The starting design is a nanobody of 116 residues, modelled against a glutathione peroxidase from Alphaproteobacteria. It sits on a patch made largely of loops, with a few helical residues alongside. All structures and outcomes here are computed rather than measured, and each effect reflects how a structure prediction model scores the interface.

The target sequence is: MTRKNFRYGAVMAAMGMAGLTMAGTAAMAEPAKTAEATEMVDTAATRFVSIDGEPMSLDAYAGNVVLVVNTASKCGFTPQYEGLQALWSEYQDQGLVVVGVPSGDFADQEFDDNAEVKNFCKLNYGVNFPLTEKTHVVGTEAHPFYDYAQKHLGEDAVPKWNFHKILLNREGVPVKAFNSRVEPQSDELVAAVKAELG

The starting nanobody is: QVQLQESGGGLVQAGGSLRLSCVASGRISSDDAMVWFRQAPGKERKFVAAIVGSTLMYAESVKGRFTISRDNAKNTVHLQMNSLKPEDTAVYYCHSENPDEGANYWGKGTQVTVSS

Structure prediction before any mutation:
């Protein structure tokens, strides 16, 4: 049983396709809208705040393959931003979204000011993909997304360092995690992205 | 447990060269990140160069002038600094990162002063 059934109202399954003719174009409009939103439900696990302070929900990316990467500006792996940008630029037209989640959880290697993070990433690495505000990714204050990912992938989803990567399929389900050592344009990561892109 | 010790800093005239070394006393995998950062007085610590396996990365301000290298047999990383400028004046810190265990270590730093 799926929570998607609440979108068909309280009416029994008899209003499915047969009720579609009675509900006319309104019922037809819901399927197109639901194809992108149904697979990624708006929950605490999907609700971020952008680096600009605006609401940013992963459910807006329903239908896309999403690579979620916890990041930092003062880390030895920070140069991976360049490869993440290149990866996104190459596959964005096929439905890839890269989302950076800046965090100071590992050795306090991130600026406190979100504007400084944004400027640093843009000026030094040309980052144009979406970034969240500075966010906790481990521990009791971790953003609920990380609990969600851990329920699907187990310990593999738990970041152990900066530039850990979690791949979501087009339904918003975590399907694979990658250690910080796995470079954005490595064969391993590219193959996984392409497999989910279909 | 890893301890990092930098050496090779000092006073040098603009246009000159220095070679920094960082010796690790403990187990460092060749796949760990070894990083040089620098910090000028009153400024934040800034990335200079990194080596991870065979991949080399440099801050834009040092590309073409600095070279990072690694001798795994000696647990040592080097920073060859050529064509030094007064703005390169800083304390240089060696840093290691093991993402498999979430472990990282900092050296105590070595002062580099470039006089005009």
């Amino acid at each position: 049983m799926t929570r998607k059934n609440f979108r068909y109202g309280a009416v029994m399954a008899a209003m499915g396709m047969a009720g579609l003719t009675m509900a006319g174009t309104a019922a037809m409009a819901e399927p197109a809208k639901t194809a992108e939103a149904t697979e990624m439900v708006d929950t605490a696990a999907t609700r971020f705040v952008s680096i600009d302070g605006e609401p940013m929900s992963l459910d807006a990316y329903a239908g896309n393959v999403v690579l979620v990467v916890n990041t930092a500006s003062k880390c030895g792996f920070t140069p991976q931003y360049e490869g993440l940008q290149a990866l996104w630029s190459e596959y964005q037209d096929q439905g890839l979204v890269v989302v950076g989640v800046p965090s100071g959880d590992f050795a306090d290697q991130e600026f406190d000011d979100n504007a400084e993070v944004k400027n640093f990433c843009k000026l030094n690495y040309g980052v144009n993909f979406p970034l969240t505000e500075k966010t906790h990714v481990v521990g009791t204050e971790a953003h609920p997304f990380y609990d969600y990912a851990q329920k699907h992938l187990g310990e593999d989803a738990v970041p152990k360092w900066n530039f850990h990567k979690i791949l979501l399929n087009r339904e918003g389900v975590p399907v694979k995690a990658f250690n910080s050592r796995v470079e954005p344009q490595s064969d391993e990561l590219v193959a996984a992205v392409k497999a989910e892109l279909g | 447990q890893v301890q990092l010790q930098e050496s090779g800093g000092g006073l040098v005239q603009a246009g000159g060269s220095l070679r920094l070394s960082c010796v690790a006393s403990g187990r460092i995998s060749s796949d760990d990140a070894m990083v040089w950062f620098r910090q000028a007085p009153g400024k934040e610590r800034k990335f200079v160069a990194a080596i991870v396996g065979s991949t080399l990365m440099y801050a834009e301000s040092v590309k073409g002038r600095f070279t990072i290298s690694r001798d795994n047999a000696k647990n040592t990383v080097h920073l060859q600094m050529n064509s030094l400028k007064p703005e390169d004046t800083a304390v240089y810190y060696c840093h290691s990162e093991n993402p498999d265990e979430g472990a990282n270590y900092w050296g105590k730093g070595t002062q580099v002063t470039v006089s005009s």

Residues are numbered sequentially along each chain, not by an antibody numbering scheme. The binder's CDR3 makes much of the contact: P99 rests among target F77, W161, S180 and R181, while E97 hydrogen-bonds to target Q109, W161 and the backbone of G76. Binder D32 and D100 form salt bridges with target R181. In CDR2, V52 and M57 lie against target F77 and P79, and framework residues reach target K74.

The first variant changes P to Y at position 99 of the binder, where the proline is nestled against target F77, W161, S180 and R181. By the model, this variant is far less likely to bind than the starting design. It cannot be placed on the target with confidence, so its contacts are unknown. Proline is compact and restrains the backbone, and tyrosine probably both crowds the site and loosens the loop.

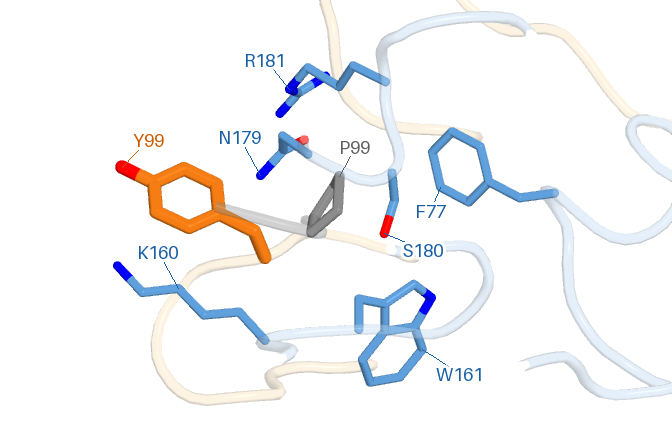
P to Y at binder position 99, laid onto the earlier design's pose near target F77, W161 and R181, with the old side chain gray, the new one orange and target residues blue. The close-ups each come from a single predicted structure, whose polar contacts are dashed; only those that persist from model to model count as bonds in the text.

Further along CDR3, G to Y at position 102 replaces a glycine that only grazes target K160 and W161. The modelled interaction gets much weaker, and again no reliable pose emerges. Glycine allows backbone angles that other residues adopt with difficulty, which this loop may need. The starting design remains the current lead.

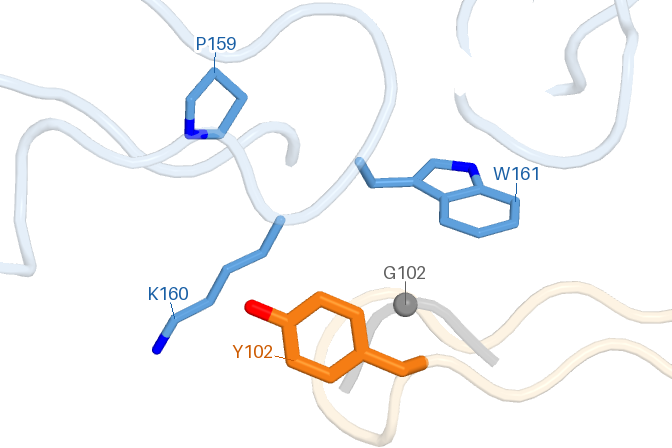
G to Y at binder position 102, near target P159, K160 and W161.

In CDR1, D to S at position 31 alters a residue that hydrogen-bonds to target R181 through its backbone alone. The variant is predicted to bind more tightly and becomes the current lead. Serine keeps the backbone bond and adds a further hydrogen bond to R181. Elsewhere, binder A33 settles against target G76, and the backbone of binder D100 bonds to target K160. The aspartate's charge made no salt bridge, and a small hydroxyl group seems better placed to engage the arginine.

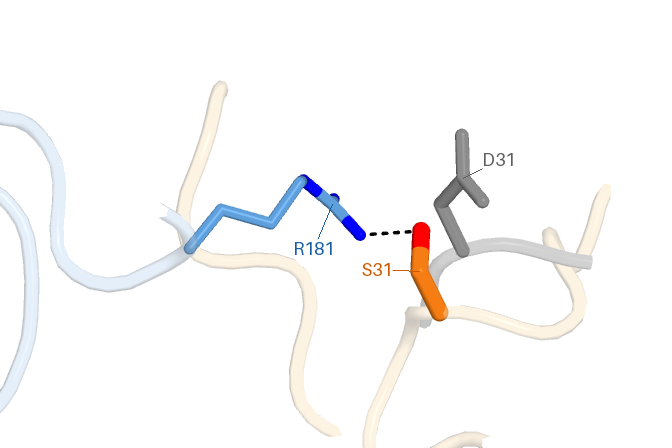
D to S at binder position 31, beside target R181.

With the serine carried forward, V to I at position 35 enlarges a CDR1 side chain in light contact with target G76. The result is far inferior by the score. Isoleucine meets G76 just as lightly, and the bond from binder D100 to target K160 disappears. These contacts do little to explain so large a drop, though there may be no room for the extra carbon.

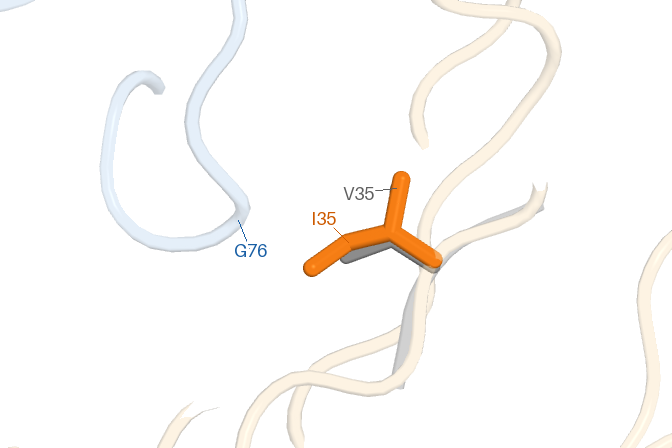
V to I at binder position 35, beside target G76.

The mutation S to F at position 31 puts an aromatic ring in place of the serine that hydrogen-bonds to target R181. It is predicted to be deleterious. Phenylalanine lies against the arginine, but the position's hydrogen bonds are gone, as are the contacts of binder P99 with target S180 and binder D100 with target K160. The ring apparently does not repay the polar interactions it displaces.

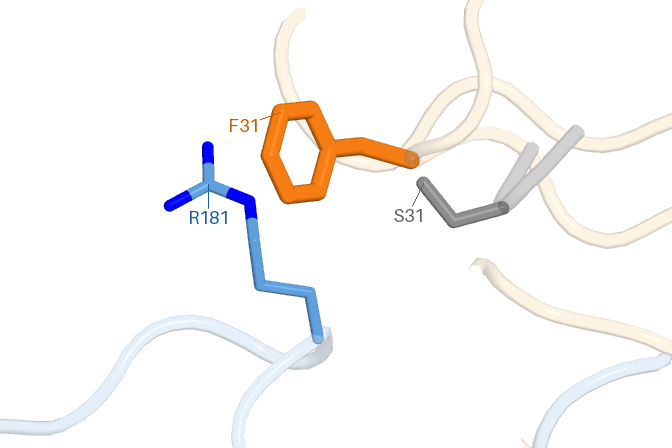
S to F at binder position 31, beside target R181.

In CDR2, G to R at position 53 adds a long, positive side chain where the glycine has no consistent contact with the target. The modelled interaction gets stronger. Arginine forms a salt bridge with target E183, which probably accounts for the gain by recruiting an acidic residue at the edge of the site. The bond from binder D100 to target K160 is lost, so that bond alone does not decide the outcome. The current lead now carries S31 and R53.

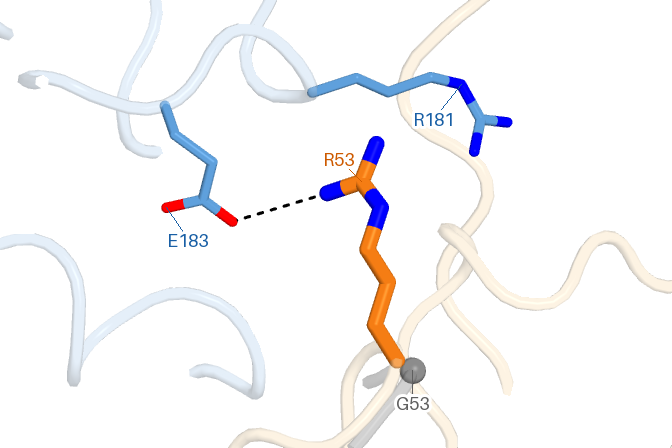
G to R at binder position 53, with target R181 and E183.

The next variant has G to F at position 102, where the glycine still only brushes target K160 and W161. Predicted binding is much weaker than for the current lead. Yet the phenylalanine makes contact with target F106, P159 and K160, and binder D100 gains a hydrogen bond to target N179. The added contacts do not explain the loss, and the cost may instead lie in the shape of the loop.

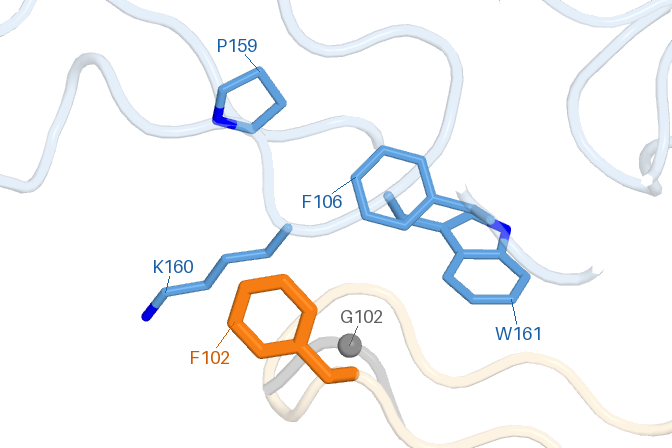
G to F at binder position 102, among target F106, P159, K160 and W161.

M to Y at position 57 exchanges a flexible CDR2 side chain, lying across target T78 and P79, for a stiff ring. The model finds this variant much less likely to bind. Tyrosine retains only the contact with P79. The salt bridge from binder R53 to target E183 also breaks, along with hydrogen bonds to target R181 from binder N98 and the backbone of S31. Such scattered losses suggest that the ring shifts the whole binder, whereas methionine can mould itself to the helix.

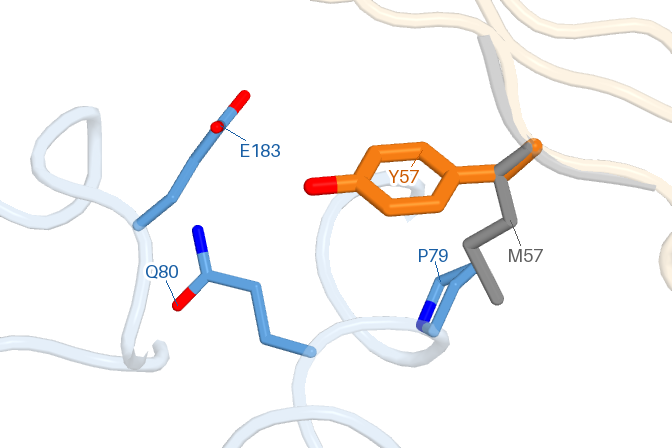
M to Y at binder position 57, with the old binder laid onto the new pose, near target P79, Q80 and E183.

D to G at position 32 removes the CDR1 carboxylate that forms a salt bridge with target R181. The mutation is predicted to be strongly deleterious. Glycine makes only a glancing contact with target F77, and binder S31 and N98 lose their hydrogen bonds to R181 as well. The aspartate may therefore help to organise the surrounding loops as well as pairing with the arginine.

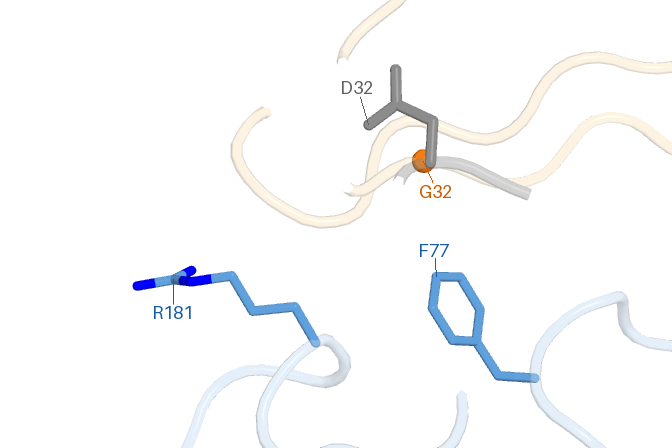
D to G at binder position 32, with target F77 and R181.

G to K at position 102 introduces a flexible, charged side chain at the glycine that skims target K160 and W161. By the score, the variant is far inferior, and the model settles on no dependable pose. Repulsion from target K160 could contribute, but uncharged residues also fare badly here, so the loss of glycine is the simpler explanation.

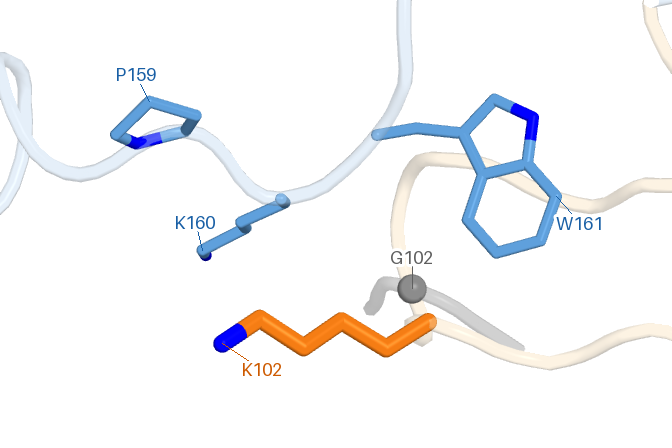
G to K at binder position 102, near target P159, K160 and W161.

Near the end of CDR3, N to E at position 104 lengthens and charges a side chain that rests on target W161. This variant is predicted to bind much more weakly. Glutamate still lies against the tryptophan, but the salt bridge between binder R53 and target E183 is lost. The local contacts offer no clear cause, although an unpaired charge beside an aromatic surface may be costly.

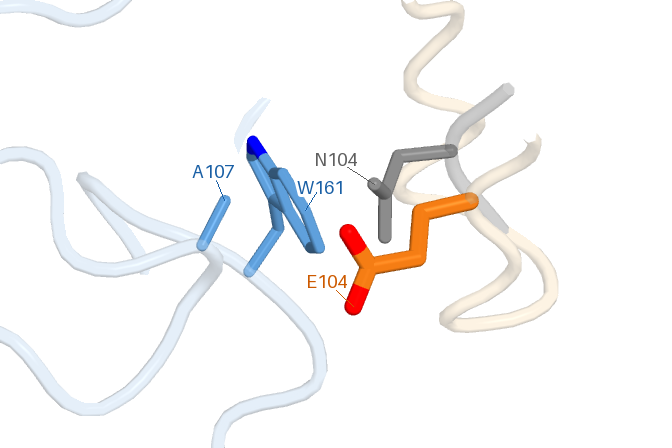
N to E at binder position 104, with target A107 and W161.

N to L at position 98 replaces a CDR3 amide, hydrogen-bonded to target R181, with a nonpolar group of similar size. The mutation is predicted to be beneficial. Leucine has no persistent contact with the target. Binder D100 gains a hydrogen bond to target N179, while binder S31 and D32 lose their hydrogen bonds and salt bridge to R181. The contacts do not account for the improvement, and leucine may act within the binder by supporting the shape of CDR3. It joins S31 and R53 in the current lead.

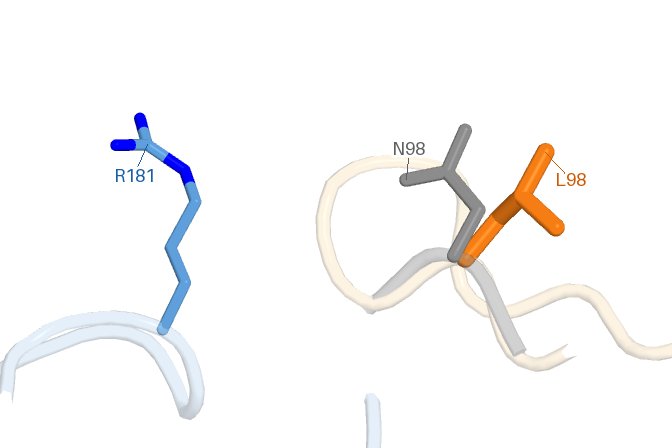
N to L at binder position 98, near target R181.

N to P at position 104 places a ring-constrained residue where the asparagine leans on target W161. The variant is far less likely to bind, by the model, and its placement is too uncertain to read contacts from. Proline lacks a backbone NH and may distort the base of CDR3. Together with the glutamate result, this suggests a fairly specific fit for asparagine.

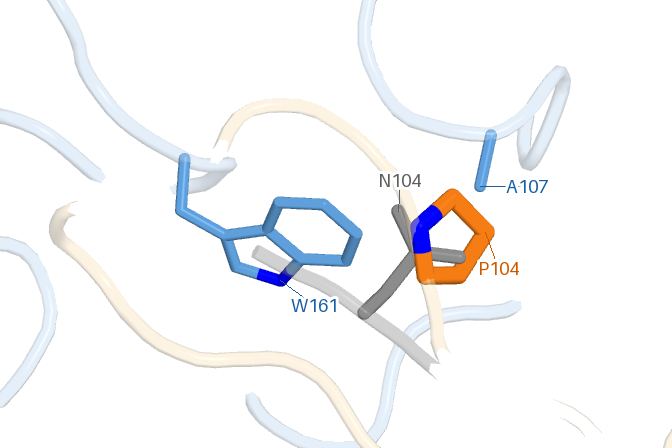
N to P at binder position 104, laid onto the earlier design's pose, with target A107 and W161.

R to N at position 53 shortens and neutralises the side chain that pairs with target E183. The modelled interaction gets weaker. Asparagine scarcely reaches E183, although binder S31 and D32 regain polar contacts with target R181 and binder V52 meets target G76. These gains do not compensate, which supports the inference that arginine's reach and charge are what matter here.

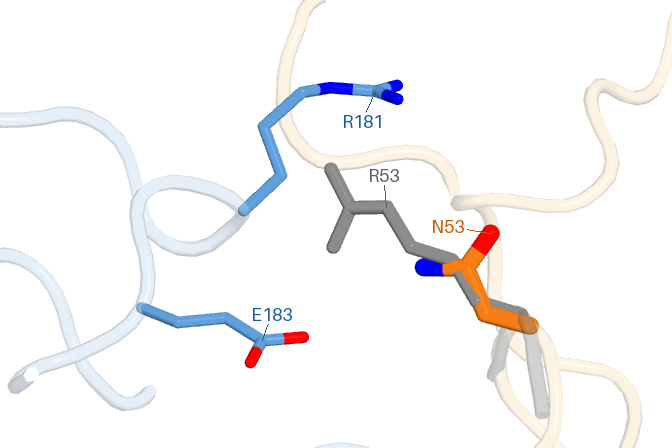
R to N at binder position 53, with target R181 and E183.

S to R at position 31 changes a serine that, in the current lead, is only in slight contact with target F77 and R181. The effect is predicted to be about neutral, and the serine stays. The new arginine lies against target R181, bringing like charges close, and binder P99 also gains contact with R181. Added packing and repulsion may roughly cancel. With the serine's hydrogen bonds already absent, there may also be little to lose.

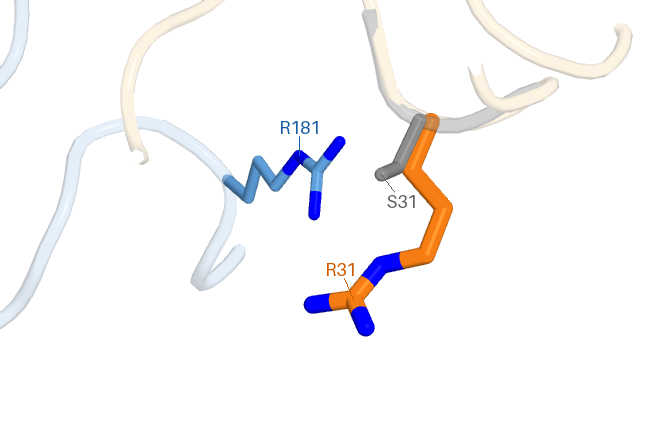
S to R at binder position 31, beside target R181.

D to L at position 32 makes a similarly sized, nonpolar replacement for an aspartate that now merely brushes target F77. Predicted binding weakens sharply, and the model cannot position the variant reliably. Because the current lead already lacks this residue's salt bridge to target R181, that bridge cannot be the whole explanation. As with glycine, the aspartate's contribution to the binder's own loop structure may be what is missed.

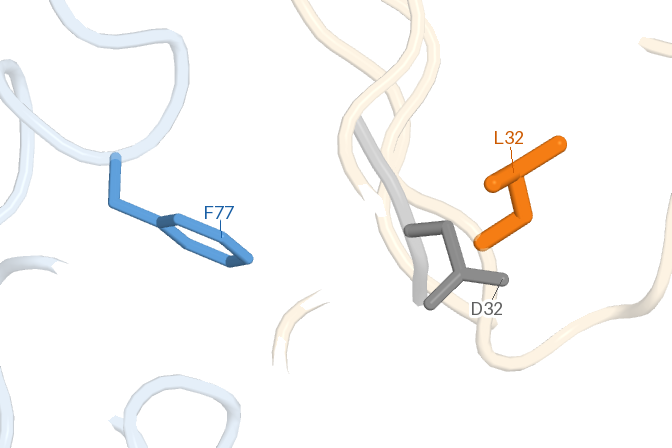
D to L at binder position 32, beside target F77.

P to L at position 99 keeps a hydrophobic residue where the proline fits against target F77, W161 and S180. The score marks the variant as far inferior to the current lead. As with tyrosine, no trustworthy pose is found. Hydrophobicity alone seems insufficient, and the site probably depends on proline's small ring and fixed backbone.

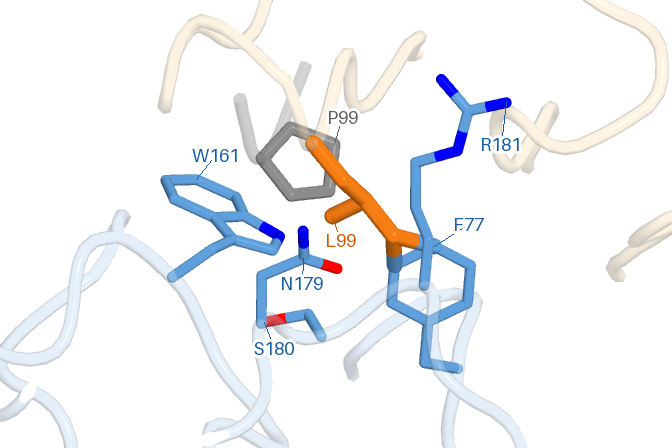
P to L at binder position 99, among target F77, W161, N179, S180 and R181.

G to P at position 102 swaps the most flexible residue, here in faint contact with target K160, for the most constrained. This mutation is predicted to be highly deleterious. Proline makes no lasting contact with the target, although binder S31, D32 and P99 all gain contacts with target R181. Aromatic, charged and cyclic replacements thus all do poorly, consistent with a turn that needs glycine.

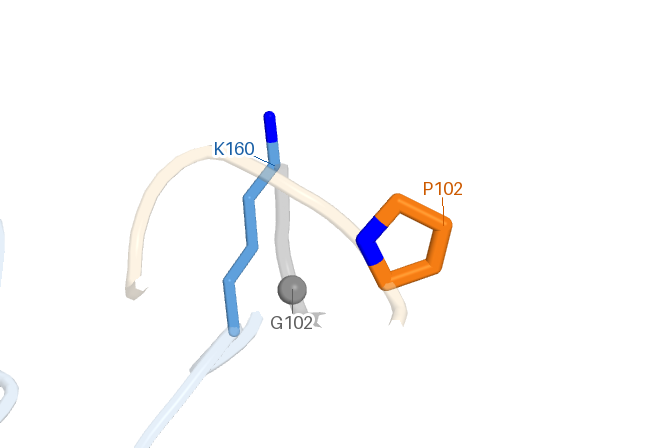
G to P at binder position 102, near target K160.

The best design overall combines D to S at position 31, G to R at position 53 and N to L at position 98. It is predicted to bind far more tightly than the starting design, and its interface is modelled with confidence.

Its sequence is: QVQLQESGGGLVQAGGSLRLSCVASGRISSSDAMVWFRQAPGKERKFVAAIVRSTLMYAESVKGRFTISRDNAKNTVHLQMNSLKPEDTAVYYCHSELPDEGANYWGKGTQVTVSS

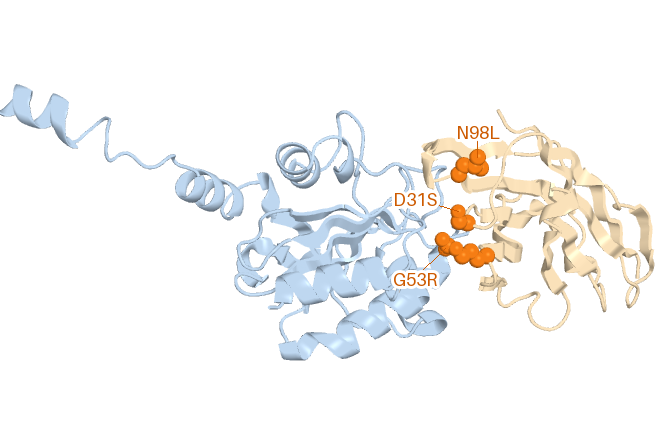
The whole final complex, with the target pale blue, the binder pale orange and the side chains that differ from the start shown as orange spheres.

Against this target, the predictions favor a compact CDR3 fitted to the aromatic surface of target F77 and W161. Proline at binder position 99 occupies that surface, asparagine at 104 flanks W161, and glycine at 102 probably lets the loop turn. Around them, binder H95 and E97 hydrogen-bond to target Q109, E97 also bonds to G76 and W161, and D100 engages target K160, N179 and R181. These three polar residues were never varied, so their importance is inferred from contacts alone. The same holds for binder A33 and V52 at target F77, T55 at P79 and F47 at K74.

Outside this core, the predictions favor a long, positive side chain at binder position 53 to reach target E183, pliable methionine at 57 over target T78 and P79, and valine at 35. Aspartate at 32 and leucine at 98 are preferred even though neither makes a substantial target contact in the final model. Position 31 is more tolerant, with serine favored over aspartate or phenylalanine and roughly matched by arginine. The changes to avoid are added bulk at 35, 57 or 99, any side chain at 102, loss of the aspartate at 32, and glutamate or proline at 104. Extra contacts, particularly with target R181, do not by themselves signal stronger predicted binding.